Interviewer: The target is a nuclease from Herelleviridae sp.: MGRPEHYVEGYLVDECRRRGWWTAKFTSPGMRGVPDQIIVTPKRTCFVETKSDVGSVRRQQIRVITMMRRAGAHVYVAHTRADVDAIIEELSTYNQI

The starting nanobody, numbered sequentially, is: QVQLQESGGGLVQAGGSLRLSCAASGRTLSTYAVGWFRQAPGKEREFVAAISSDGDSTYDADSVKGRFAISRDNAKNTVYLQMNSLKPEDTAVYYCAANVAALEGHGEVYFDYWGQGTQVTVSS

Modelled complex:
């Protein structure tokens, strides 16, 4: 029953904005596989790759995400709205300190 | 803000079994994917196994496939690694690690939260 990626991405964006967090599409013309979204909250800036329920994270995306994490970035992957809820809760926890 | 504590390590004869536990505090593990990694002296840390937050997906490194099984018990806020048919080359410090939301593969997965590790020694 998975459907379009924007179903998850739109939900992520809406939930972040309801909390006053800044979000934008993240792109890199010179590098394929960067995560789809950057999110800025008071305590954590992070990146999120959103996929449909049936979509998979490609090997190149995994490599880029791994490199970003090694450099100190916080990068999450969400296939479902429930995954988005988990990410939102994680970010909320950091911002309550 | 999740804190992870491994237990269950020790000395075991080749061919034997051990069950490692990763207990969490501070937060429930139900929203986290959890992985086990290991590091032998002088070697790089390597991926062992991972389990999705809902428990529906598991991933195993080729070197342990068929011998190790990862599972979770969200009611006890604990993830387990059952290790059977142990070999001397399984000797290492085993770490549990956690990250929120979906797994994006195995072997190259990087996790935000790490335990302190538990030693597993397999004698020949």
């Amino acid at each position: 029953m998975g459907r379009p990626e924007h179903y998850v991405e739109g939900y992520l964006v809406d939930e972040c904005r309801r909390r006053g967090w800044w979000t934008a599409k993240f792109t890199s013309p010179g590098m394929r596989g960067v995560p789809d979204q950057i999110i800025v909250t008071p305590k954590r800036t992070c990146f999120v790759e959103t996929k449909s329920d049936v979509g998979s994270v490609r090997r190149q995306q995994i490599r880029v995400i791994t490199m970003m994490r090694r450099a100190g970035a916080h990068v999450y992957v969400a296939h479902t709205r429930a995954d988005v809820d988990a990410i939102i809760e994680e970010l909320s926890t950091y911002n309550q300190i | 803000q999740v804190q992870l504590q491994e237990s269950g390590g020790g000395l075991v004869q080749a061919g034997g079994s051990l069950r490692l536990s990763c207990a969490a505090s501070g937060r429930t593990l139900s929203t986290y994917a959890v992985g086990w990694f290991r590091q032998a002296p002088g070697k790089e840390r390597e991926f062992v196994a991972a389990i999705s937050s809902d428990g529906d997906s598991t991933y195993d490194a080729d070197s342990v496939k068929g011998r190790f099984a990862i599972s979770r018990d969200n009611a006890k806020n604990t993830v387990y690694l059952q290790m059977n048919s142990l070999k001397p080359e399984d000797t290492a410090v085993y770490y549990c690690a956690a990250n929120v939301a979906a797994l994006e593969g195995h072997g190259e997965v990087y996790f935000d939260y790490w335990g302190q590790g538990t030693q597993v020694t397999v004698s020949s």

All structures and effects here are computed, not measured.

The binder's Tyr110, in CDR3, rests against target Arg69. Is Tyr110→Arg expected to enhance or reduce affinity?

Designer: To reduce it sharply. No reliable pose emerges, perhaps because a positive charge replaces a ring beside an arginine. The starting sequence remains the working design.

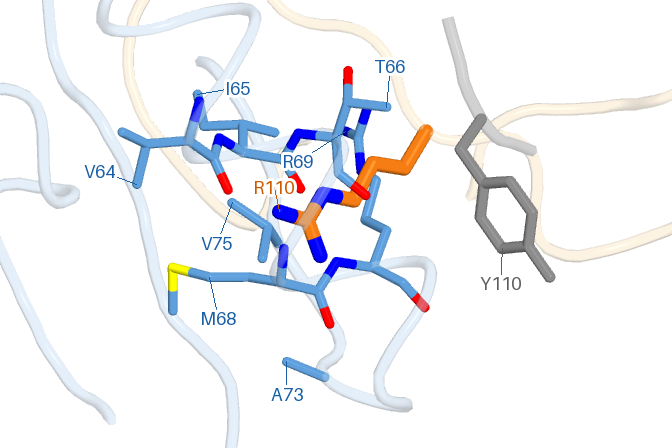
Tyr110→Arg overlaid on the earlier pose near target Ile65, Thr66 and Arg69, with the old side chain gray, the new orange and the target blue. The close-ups each come from a single predicted structure, whose polar contacts are dashed; the text goes by what most predictions agree on, which may be fewer bonds.

Interviewer: Tyr32 in CDR1 hydrogen-bonds to target Glu90, while Val100 in CDR3 nestles against target Tyr76, Ala86, Ile87 and Glu90. Does Tyr32→Phe/Val100→Ala hurt or help?

Designer: It hurts predicted binding badly, leaving the pose uncertain. Losing the hydroxyl, the hydrophobic bulk or both could be responsible.

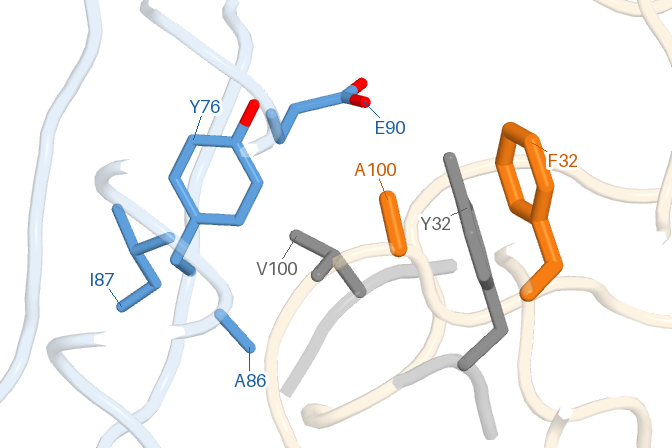
Tyr32→Phe/Val100→Ala with target Tyr76, Ala86, Ile87 and Glu90.

Interviewer: Thr31 in CDR1 touches target Ala86, and Val109 in CDR3 has no steady partner. What's the verdict on Thr31→Arg/Val109→Asp?

Designer: Favorable: stronger predicted binding, so this becomes the working design. Arg31 keeps the Ala86 contact and forms a salt bridge with target Glu89. Asp109 pairs with target Arg70, and its backbone hydrogen-bonds to target Arg69. Both complement nearby charges, though either could account for the gain.

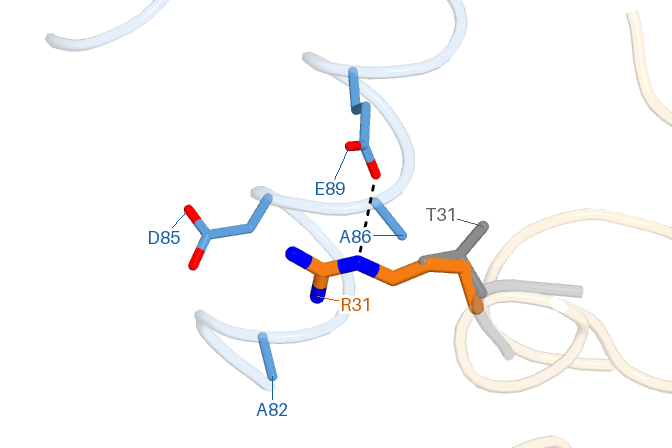
Thr31→Arg with target Ala86 and Glu89.

Interviewer: Ser53 in CDR2 makes no consistent target contact. Summarise the consequence of Ser53→Arg.

Designer: Enhanced binding is predicted, and the mutation is kept. Arg53 lies against target Ala82 and forms a salt bridge with Asp83, apparently reaching an acid that serine cannot. The binder's Arg31 also picks up target Glu90, while its Arg27 loses salt bridges.

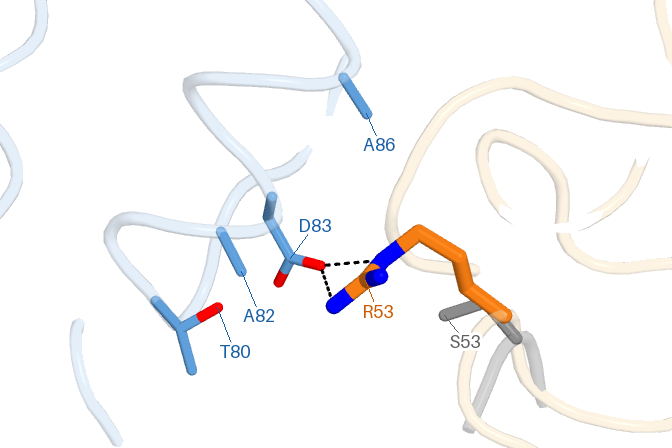
Ser53→Arg with target Ala82 and Asp83.

Interviewer: The binder's Tyr32 now both leans on and hydrogen-bonds to target Glu90. Which way does binding move with Tyr32→Thr?

Designer: Steeply downward in the prediction, with no trustworthy pose. Threonine has a hydroxyl too, but probably lacks the reach to deliver it.

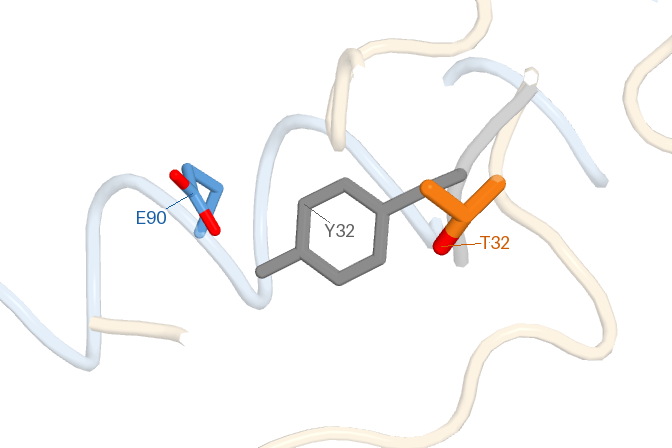
Tyr32→Thr overlaid on the earlier pose beside target Glu90.

Interviewer: The binder's Asp109 engages target Arg69 and Arg70, while its Phe111 only grazes Arg69. True or false: Asp109→Trp/Phe111→Ile would cost binding.

Designer: True, a large loss is predicted, and the binder cannot be placed confidently. Tryptophan cannot form the salt bridge, but this mutant alone doesn't separate the two mutations.

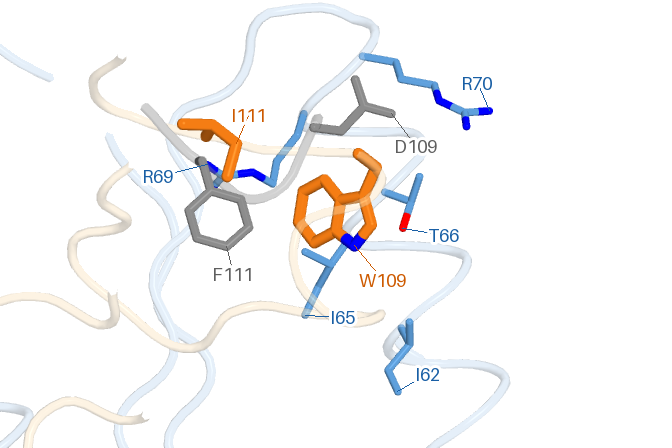
Asp109→Trp/Phe111→Ile overlaid on the earlier pose near target Thr66, Arg69 and Arg70.

Interviewer: Take Asp109→Trp alone, replacing the partner of target Arg70. Is it expected to enhance or reduce affinity?

Designer: To reduce it greatly, even with Phe111 intact. Trp109 keeps the backbone bond to target Arg69 and still touches Arg70, but the salt bridge is gone. The binder's Arg31 also loses target Ala86 and Glu90. Charge seems to matter more than bulk at 109.

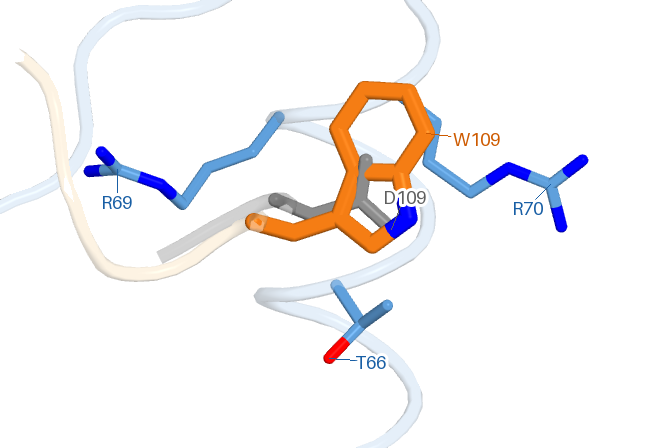
Asp109→Trp with target Thr66, Arg69 and Arg70.

Interviewer: Tyr113 in CDR3 sits against target Glu90 and hydrogen-bonds to both it and Tyr94. Does Tyr113→Glu hurt or help?

Designer: It hurts severely in the model, which finds no dependable pose. The ring is lost, and the new acid would probably repel Glu90.

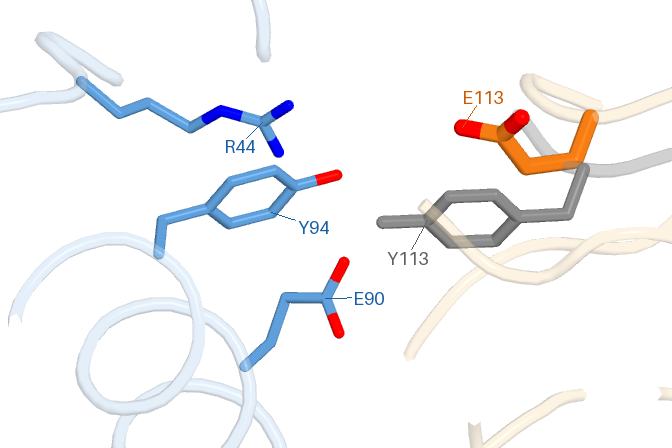
Tyr113→Glu with target Arg44, Glu90 and Tyr94.

Interviewer: Asp112 in CDR3 forms a salt bridge with target Arg69. Your verdict on Asp112→Asn?

Designer: Unfavorable: much weaker predicted binding and an unresolved pose. Asparagine is nearly the same size, which points to the missing negative charge.

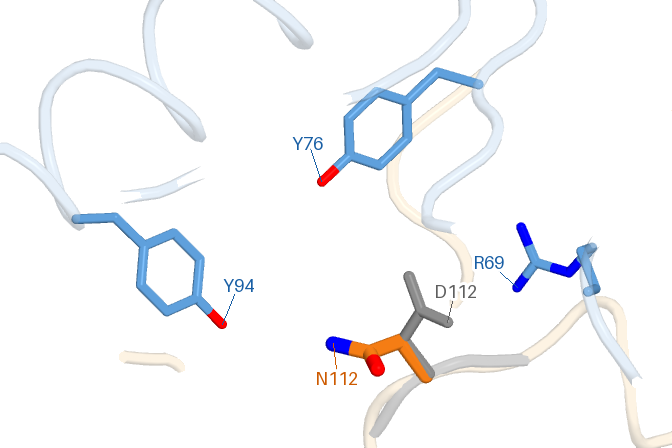
Asp112→Asn overlaid on the earlier pose near target Arg69, Tyr76 and Tyr94.

Interviewer: The binder's Tyr110 now hydrogen-bonds to target Thr66 and the Ile62 backbone, and through its own backbone to Arg69. Summarise the effect of Tyr110→Trp.

Designer: Enhanced predicted binding, and it joins the working design. Trp110 gives up the bond to Ile62, keeps the other two, and packs against target Ile62, Ile65, Arg69 and Val77. The broader ring likely covers this largely hydrophobic patch better.

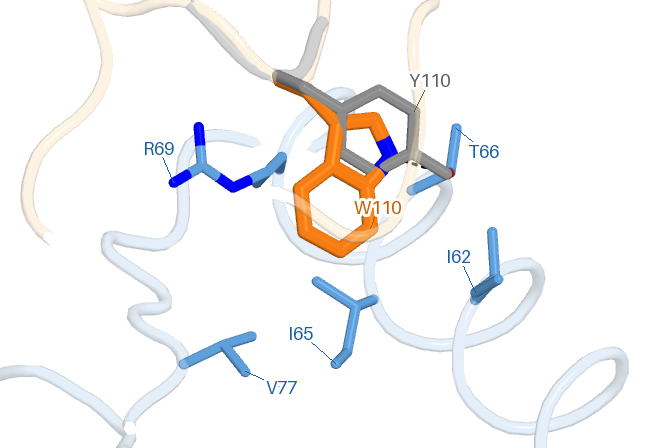
Tyr110→Trp with target Ile62, Ile65, Thr66, Arg69 and Val77.

Interviewer: The binder's Tyr113 still holds target Glu90 and Tyr94. Which direction does Tyr113→Arg take binding?

Designer: Downward, by the prediction. Arg113 forms a salt bridge with Glu90 and keeps a hydrogen bond to Tyr94, but loses the ring's packing and approaches the target's positive Arg44. With like charges waiting for either glutamate or arginine, neutral tyrosine seems the better fit.

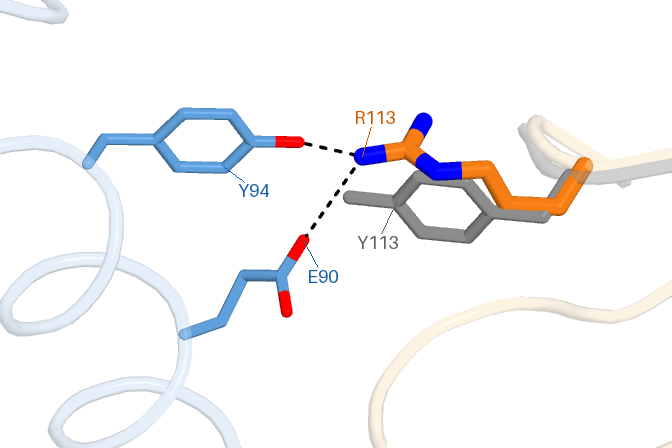
Tyr113→Arg with target Glu90 and Tyr94.

Interviewer: Ala101 in CDR3 tucks against target Asp83 and Ile87. True or false: Ala101→Asn would cost binding.

Designer: True, and the computed loss is large. Asn101 shifts to target Tyr76 and Val77, hydrogen-bonding to the backbone of Val75 and Val77. Meanwhile the binder's Ala102 loses its own backbone bond to Val77. The larger, polar side chain probably displaces the loop.

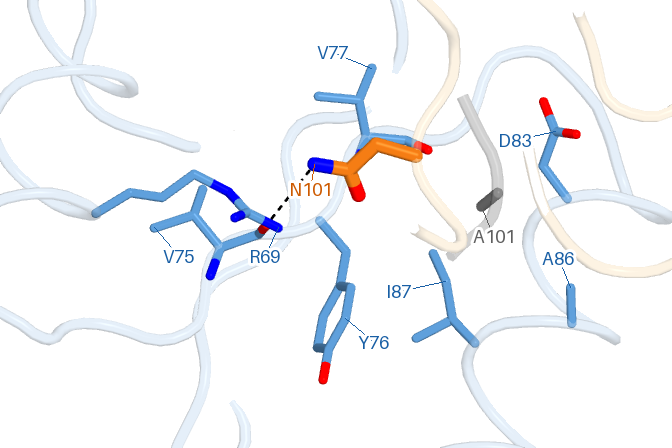
Ala101→Asn with target Val75, Tyr76, Val77, Asp83 and Ile87.

Interviewer: The binder's Arg31 touches target Ala86 and pairs with Glu89 and Glu90. Its Ala102 touches target Val77 and His79, bonding backbone to backbone with Val77. Is Arg31→Thr/Ala102→Gly expected to enhance or reduce affinity?

Designer: To reduce it. Thr31 merely rests on Glu89, and Gly102 hardly reaches Val77. Lost salt bridges or a looser loop could each explain that.

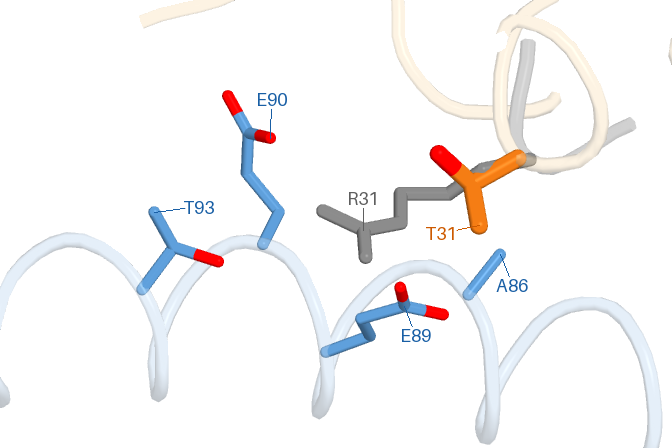
Arg31→Thr with target Ala86, Glu89, Glu90 and Thr93.

Interviewer: Glu104 in CDR3 pairs with target Arg58, touches Ile62 and Val77, and hydrogen-bonds to His79. Does Glu104→Asp hurt or help?

Designer: Neither; predicted binding is about the same, and Glu104 stays. Asp104 loses the salt bridge and its packing partners, but keeps the His79 bond and gains one to the target's Val57 backbone. The new contacts may compensate.

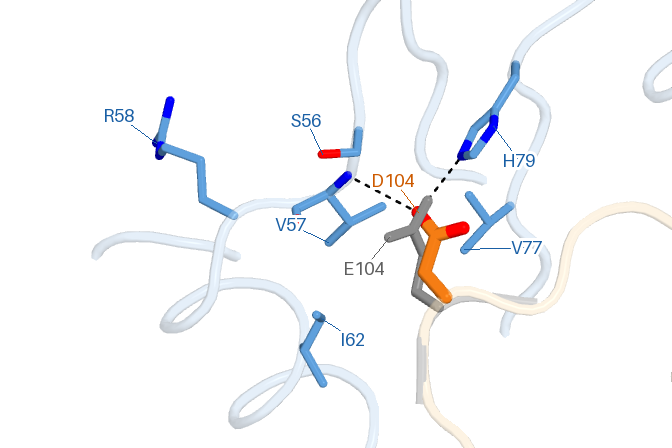
Glu104→Asp with target Val57, Arg58, Ile62 and His79.

Interviewer: The binder's Trp110 covers target Ile62, Ile65, Arg69 and Val77, and bonds to Thr66. What's the verdict on Trp110→Asp?

Designer: Unfavorable: weaker predicted binding. Asp110 gains a salt bridge with Arg69 but abandons the hydrophobic patch, and the binder's Asn99 and Asp109 lose hydrogen bonds to Arg69. Neither charge tried here appears to substitute for an aromatic ring.

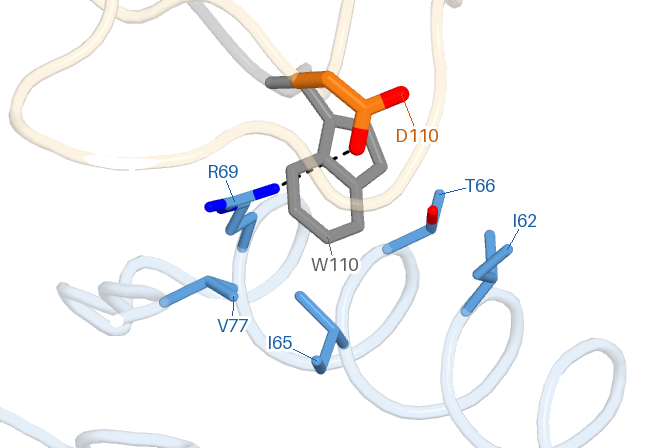
Trp110→Asp with target Ile62, Ile65, Thr66, Arg69 and Val77.

Interviewer: The binder's Asp109 and Asp112 pair with target Arg70 and Arg69, respectively. Summarise the consequence of Asp109→Met/Asp112→Trp.

Designer: Greatly reduced binding is predicted. Met109 still touches Arg70 and Trp112 meets target Tyr76, but both salt bridges vanish. Their shares are unknown, though the result fits the single mutants that removed each charge.

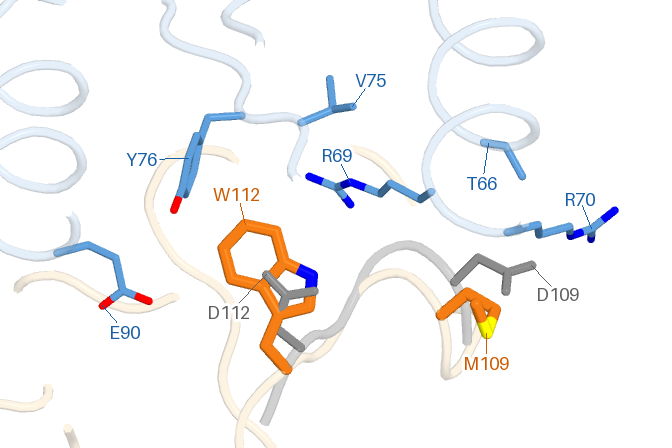
Asp109→Met/Asp112→Trp with target Arg69, Arg70 and Tyr76.

Interviewer: Which design comes out best?

Designer: The one carrying Thr31→Arg/Ser53→Arg/Val109→Asp/Tyr110→Trp, with a confidently modelled interface and far better predicted binding than the start: QVQLQESGGGLVQAGGSLRLSCAASGRTLSRYAVGWFRQAPGKEREFVAAISRDGDSTYDADSVKGRFAISRDNAKNTVYLQMNSLKPEDTAVYYCAANVAALEGHGEDWFDYWGQGTQVTVSS

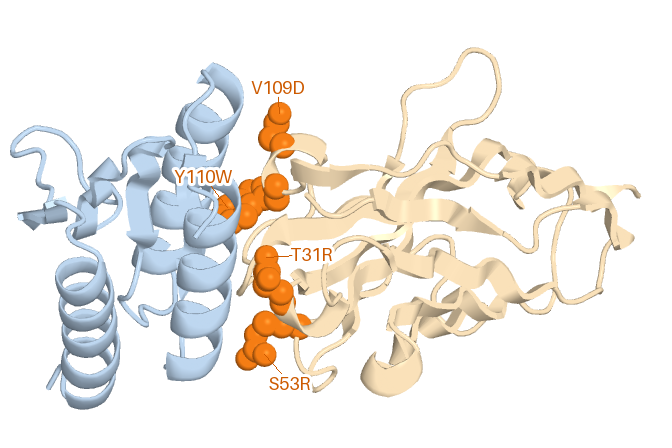
The final complex, target pale blue and binder pale orange, with changed side chains as orange spheres.

Interviewer: What does this target want from a binder?

Designer: The predictions favor matching charges to two helices. Binder arginines at 53 and, less certainly, 31 suit the acidic helix carrying Asp83, Glu89 and Glu90. Aspartates at 109 and 112 suit the target's Arg70 and Arg69.

They also favor aromatics: tryptophan at 110 over the target's Ile62, Ile65 and Val77, and tyrosines at 32 and 113 reaching its Glu90. The binder's Val100, Ala101 and Ala102 form a compact nonpolar stretch against the target's strand and acidic helix, though only 101 is tested alone. Position 104 accepts either acid.

The predictions argue against neutralising 109 or 112, shortening 32, placing a larger polar residue at 101, or trading the rings at 110 and 113 for charges, even when a new salt bridge forms.